# Side-chain swaps in a minibinder for an Enterococcus SWIM zinc finger protein

The target is a SWIM zinc finger family protein from Enterococcus, or possibly one domain of it: MNNWKEYFLETTIDLGYSYFIGEQVKNFKVKQKQITANITSNENYHAIIDLVDHFYLEKMVCSCPCLSNDHCPHLVAVLFEYNKYLQKKDANNSAYLVSYAEDSQIRPFLKMILKENDHLAKRFQQYIYSDASFDINKYQAYYEKQSASSLKKEPADKKRGLKKKKQILSVKQMEYLNYSKQKIQHTIQENWHSPTIRTQYVNYLLKNRIYKEAEKVLQESLLLDRQSPDLVQLHRYSLKKLYYKLGKKKHT

The starting design is a helical minibinder of 94 residues: NEEEEFFEKVKKELKKELSEYLNKDLQEIIGDIFLDYFESGEMTEAIAGVLRVLKENKIPEEAIDAILEIVADIFDYYGIKYLILEKKIEEEEE

In silico complex, binder last:
Amino acid sequence: MNNWKEYFLETTIDLGYSYFIGEQVKNFKVKQKQITANITSNENYHAIIDLVDHFYLEKMVCSCPCLSNDHCPHLVAVLFEYNKYLQKKDANNSAYLVSYAEDSQIRPFLKMILKENDHLAKRFQQYIYSDASFDINKYQAYYEKQSASSLKKEPADKKRGLKKKKQILSVKQMEYLNYSKQKIQHTIQENWHSPTIRTQYVNYLLKNRIYKEAEKVLQESLLLDRQSPDLVQLHRYSLKKLYYKLGKKKHT
Amino acid sequence: NEEEEFFEKVKKELKKELSEYLNKDLQEIIGDIFLDYFESGEMTEAIAGVLRVLKENKIPEEAIDAILEIVADIFDYYGIKYLILEKKIEEEEE
């Protein structure tokens, strides 16, 4: 619960926090939508906070002699204690709220949180993509269908057919997205026509020292990609490096 | 816009990582090849284009190996980030 922080100066929040971690909030009670507590700083002060509900504050007052005794650091300390109180009593309440709330409430909030927090966005993506039932190709198709009504690129680029129909993920991208081993193998089998898939399979074979098969796939790639001079050059470069490595191994 | 800023960020990262190996003109050309990766859908076609550019400019073979590894890693990483950006743009246009 962090919406109350916008009502206080940053320095007031810092000082109130120091009172909270110093355990200077005593006699903390929440009854009938009212928070009462004592704060022992230079003297002992009494704070009262009226709630509309557990998410909304109505009125705050402190017995301290501050000019702004409705914006003082003692109130901040009590609000930190209230947050702690909610967390302690509410270990399962968030789980219950997720189960109780409708998708129309959860989805907009989740989108907002993920937009604001890159770390959480990365974790959410890893969670969703790692599910065995998640199909990145179906998601790509869904994405392209949605973007058709709202073009992100110039229509001329899309009209020329240069726009990718389906992005072929590399093995590193699949691993970064936490694909299962079975999902990676399935993707390789379904997309053998892709130079990216064949090149990644060659890298796997080389890493596991399966050189004869790597050579076979590279030679097959010369034929399959023969219409692209750049790809042919790349495959020949890879074969050159493989033959050099094999030659070094024979000179023991 | 956000897409334009993304590609400029990727170009800046490529230029930074390649500054030890390549002059500014080659850094820019390789930065533009990143866009071709997303239009073709094939990371390996983009890598092949980088190799062609490096060979045409007579870059030493040991430097070619290092450059291709750097470029592949950057293309892999930012390929994921671009999928996220595309989704974000789509949602904001709704």

The site is mostly helical. The binder's third helix lies against target P195, T196 and the stretch from D230 to Y237. Its fourth helix runs from target K240 and K241 across to K172, Q173 and Y176.

All structures and binding effects here are a model's predictions, not measurements. Each candidate is built on the best design so far, called the current lead, and compared with it.

## A48F/L83T

Q: Binder A48 nestles against target D230, L231 and L234, while binder L83 touches target Q167 and L169. What happens when the first grows and the second shrinks?

A: The pair is predicted to impair binding severely, and the starting design stays the lead. The candidate has no reliable pose. A phenylalanine ring may not fit where a methyl group sits, but the two swaps cannot be separated here.

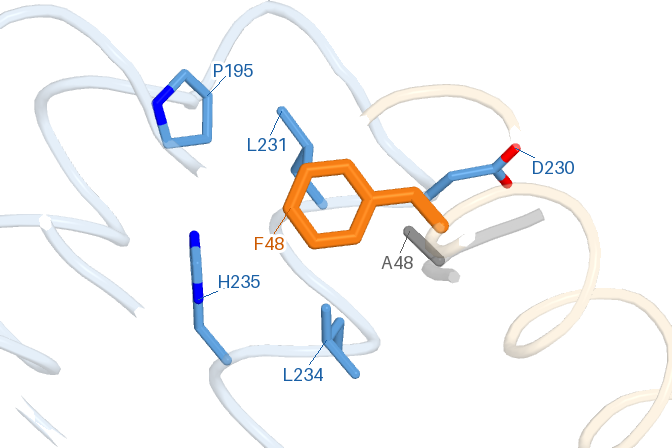
A48F overlaid on the earlier pose near target D230, L231 and L234, with the old side chain gray, the new one orange and target residues blue. Throughout, dashed lines are the polar contacts of just the one model drawn; the text follows the consensus of the predictions, so the two can differ.

## E45F

Q: Binder E45 rests against target L231. How does an aromatic ring fare beside that leucine?

A: Predicted affinity decreases sharply, and E45 is kept. The model cannot place this binder with confidence. A hydrophobic neighbor evidently is not enough, perhaps because the position needs a flexible side chain with a polar tip.

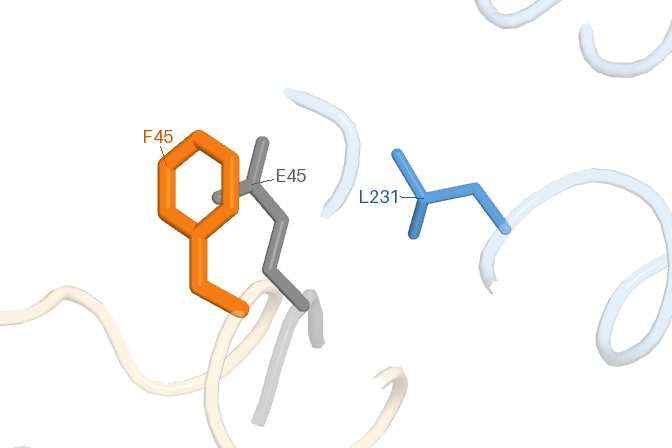
E45F overlaid on the earlier pose beside target L231.

## A72Y

Q: Binder A72, in the fourth helix, has no lasting contact with the target. What does a tyrosine do here?

A: It is predicted to improve binding, and this candidate becomes the current lead. Y72 hydrogen-bonds to target N203, apparently spanning a gap that alanine cannot. The pose also moves: binder T44 gains a hydrogen bond to the backbone of target P195, and binder E61 and L68 settle against target K241 and Y237, respectively. Binder D76 loses its hydrogen bond to target S170. The benefit may come from this reseating as well as from the tyrosine's own contact.

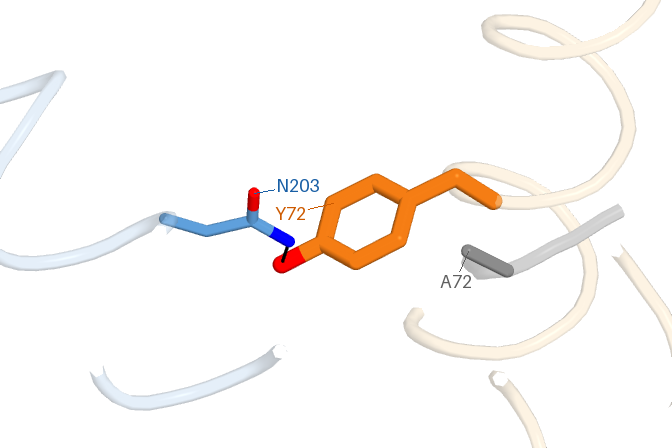
A72Y with target N203.

## G79S

Q: Binder G79 hydrogen-bonds through its backbone to target Q173. Does adding a small polar side chain matter?

A: Predicted binding is essentially unchanged, so the lead keeps glycine. S79 makes the same backbone bond, which needs no particular side chain.

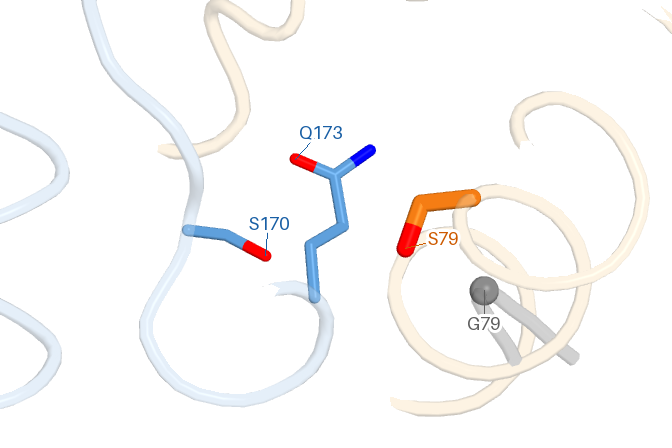
G79S with target S170 and Q173.

## I80L

Q: Binder I80 lies against target K172, Q173 and Y176. Leucine has the same size but branches farther from the backbone. Are the two interchangeable?

A: The swap is computed to be strongly unfavorable and is dropped. No dependable pose emerges. Since hydrophobicity hardly changes, the likely issue is shape, with isoleucine's branching better suited to this patch.

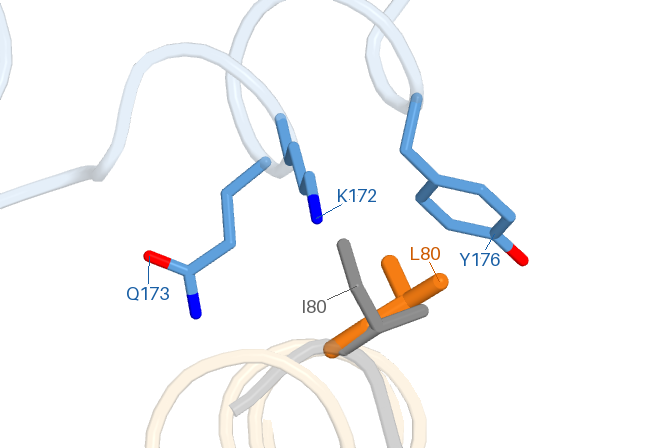
I80L overlaid on the earlier pose among target K172, Q173 and Y176.

## S40R

Q: Binder S40, in a loop, only grazes target Q167. What comes of a long, positive side chain?

A: Predicted affinity stays about level, and S40 remains. R40 finds no stable partner and probably points into solvent. Elsewhere, binder L83 loses contact with target Y176, at no evident cost.

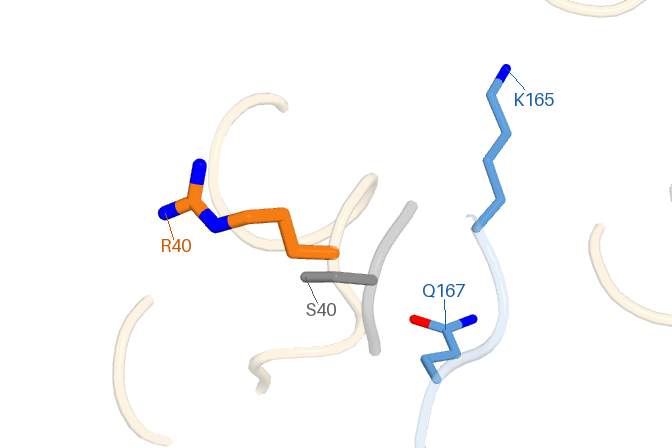
S40R near target K165 and Q167.

## D76Y

Q: Binder D76 leans on target K172 and forms a salt bridge with it. How does a large, neutral ring compare?

A: This candidate is a poorer predicted binder and is set aside. Y76 touches target S170, K172, Q173 and Q200, and hydrogen-bonds to Q200. However, the salt bridge is gone and the pose shifts, separating binder L68, I80 and L83 from target Y237, K172 and Q173, respectively. The ring's local gains seem to be outweighed by the lost charge pair and the disturbed packing along the helix.

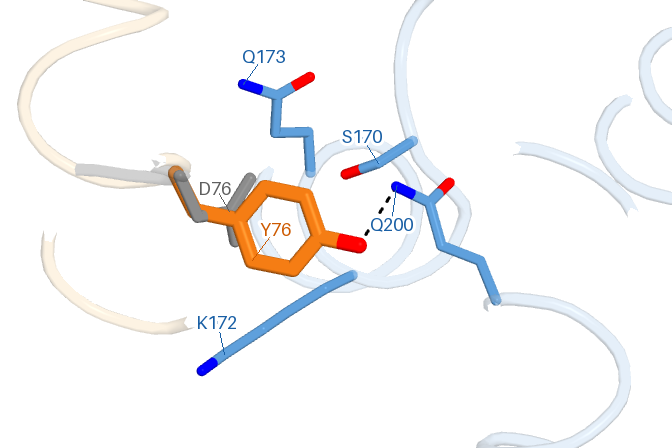
D76Y with target S170, K172, Q173 and Q200, the old binder overlaid on the new pose.

## L68Y/Y82E

Q: Binder L68 sits against target Y237, whereas binder Y82 has no regular target contact. What follows when one gains a ring and the other trades its ring for a charge?

A: Predicted affinity decreases steeply, and neither swap is kept. The complex has no trustworthy pose. Y68 might crowd target Y237, or E82 might unsettle the binder's own fold, but neither is tested alone.

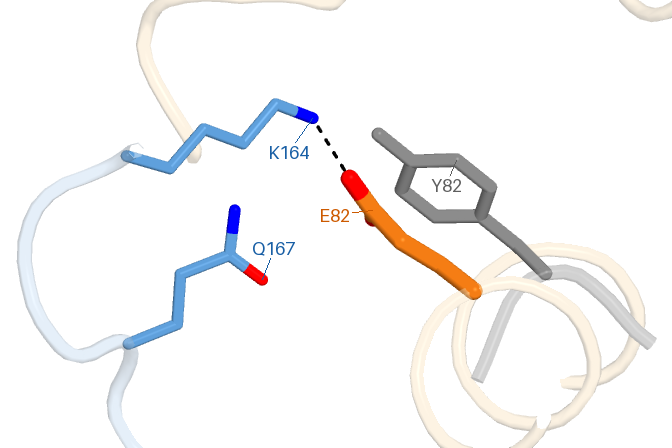
Y82E near target K164 and Q167.

## M43Q/I47L

Q: In the third helix, binder M43 touches target T196 and hydrogen-bonds to it through the backbone, while binder I47 meets target L234. What do an amide and a differently branched side chain bring?

A: Together they are computed to be favorable, and both enter the current lead. Q43 keeps the backbone bond and adds a hydrogen bond to target Q200, while L47 still meets L234. The new polar link is a plausible reason, though a better fit of leucine could also contribute.

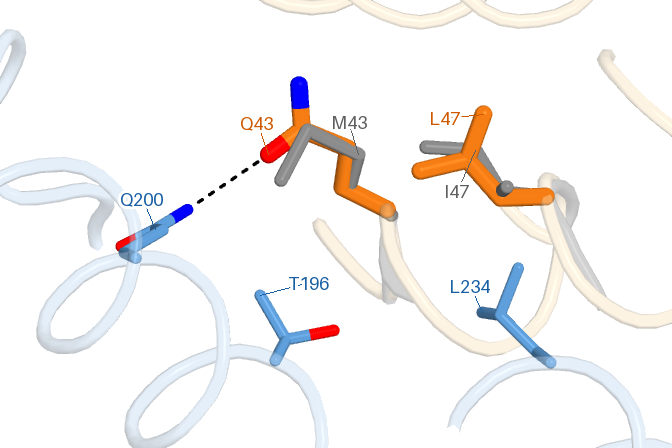
M43Q/I47L with target T196, Q200 and L234, the old binder overlaid on the new pose.

## T44A

Q: Binder T44 contacts target P195, T196 and T199. It hydrogen-bonds to T199 and, through its backbone, to T196. What is the effect of trimming it to alanine?

A: Predicted affinity increases, and A44 is carried forward. It gives up T199 but keeps the packing with P195 and T196 and the backbone bond. As the pose adjusts, binder K55 comes against target Y237 and binder E45 leaves target P195. The smaller residue may let the helix seat more comfortably, which would be worth more than threonine's hydrogen bond.

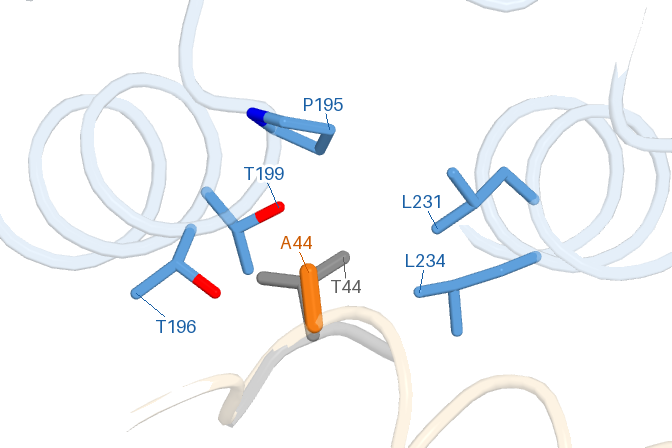
T44A with target P195, T196, T199, L231 and L234, the old binder overlaid on the new pose.

## L83T

Q: In the current lead, binder L83 lies against target Q173 and L177. How does threonine do here with no accompanying swap?

A: It is predicted to impair binding, so leucine stays. The pose shifts, and T83 merely brushes Q173. The shorter, more polar side chain probably cannot reach the hydrophobic surface of L177. This swap may therefore have contributed to the A48F/L83T result, although that candidate has a different background.

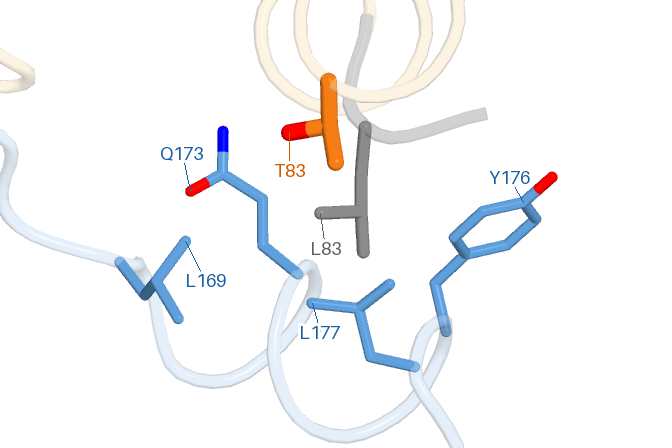
L83T with target L169, Q173, Y176 and L177.

## E90Q

Q: Binder E90, near the end of the fourth helix, makes no persistent target contact. Does its charge count?

A: The computed effect on binding is negligible, and the lead is unchanged. Q90 also stays clear of the target, suggesting that this charge matters little to the interface.

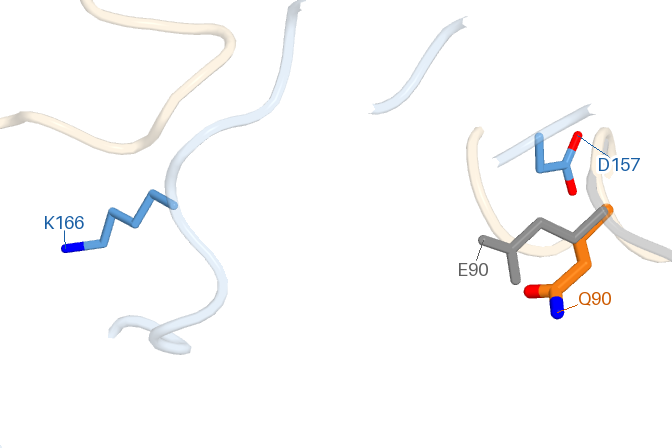
E90Q with target D157 and K166.

## D32N

Q: Binder D32, in the second helix, likewise has no steady partner on the target. What happens when its acid becomes an amide?

A: The candidate is about as good a predicted binder as the lead, which retains D32. N32 gains no contact, as expected for a position away from the site.

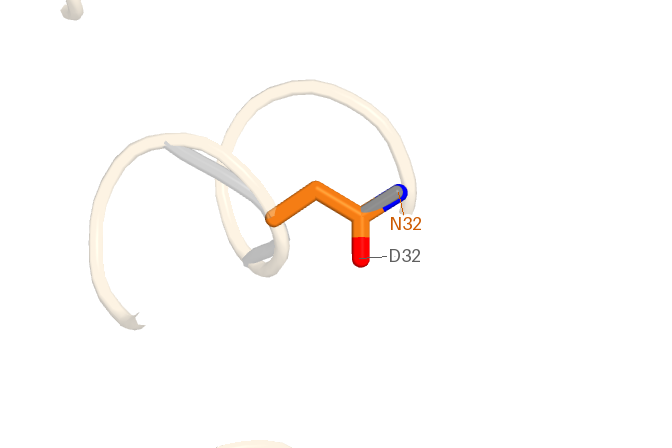
D32N, the old binder overlaid on the new pose, with no target residue close enough to draw.

## L35M/E45I

Q: Binder L35, in the second helix, does not consistently touch the target, while binder E45 now hydrogen-bonds to target T196. How do methionine and isoleucine fare?

A: The result is a far poorer predicted binder, and both swaps are discarded. Its pose is too uncertain to read contacts from. Isoleucine cannot make the side-chain hydrogen bonds that glutamate can, and the E45F result also suggests that hydrophobic residues suit this position poorly. A contribution from L35M cannot be excluded.

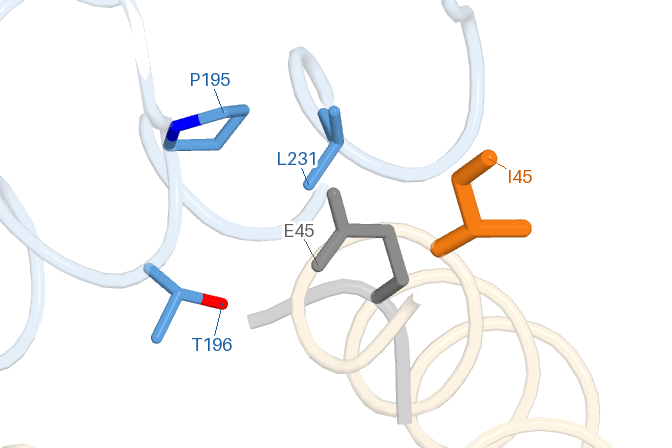
E45I overlaid on the earlier pose near target P195, T196 and L231.

## What this target wants from a binder

The best design carries M43Q/T44A/I47L/A72Y: NEEEEFFEKVKKELKKELSEYLNKDLQEIIGDIFLDYFESGEQAEALAGVLRVLKENKIPEEAIDAILEIVYDIFDYYGIKYLILEKKIEEEEE

It is a far better predicted binder than the start, and its interface is modelled with confidence.

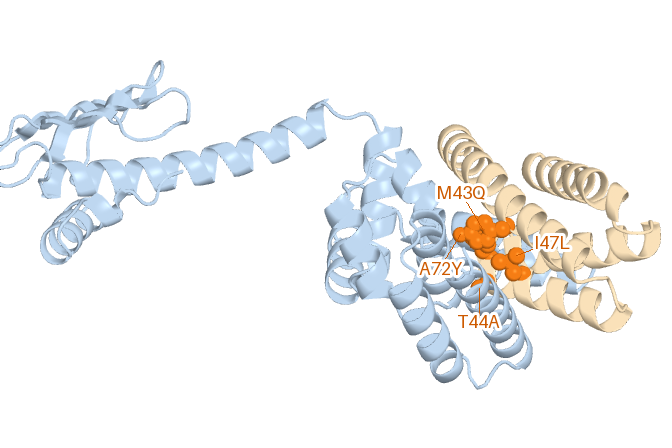
The final complex, with the target pale blue, the binder pale orange and the side chains that differ from the start as orange spheres.

At the start of the third helix, the predictions favor a small residue at binder position 44, against target P195 and T196, flanked by polar ones. Binder Q43 reaches target Q200, and binder E45 bonds to target T196.

The hydrophobic center places binder L47, A48 and L51 on target L234, and binder L51, I64 and L68 on target Y237. Around it, binder R52 pairs with target D230, binder E61 with target K240 and K241, and binder D65 with K241. These salt bridges are not tested by swaps.

Along the fourth helix, the predictions favor tyrosine at binder position 72, which ends up packed against target N203, and aspartate over tyrosine at 76, beside target K172. They also prefer isoleucine at 80, against target Y176, and leucine at 83, reaching target L177.

They argue against hydrophobic residues at binder position 45, a bulky ring at 76, leucine at 80 and threonine at 83. Rings at 48 and 68 are suspect, but appear only in paired swaps. The changes tried at 32, 40, 79 and 90 make little predicted difference.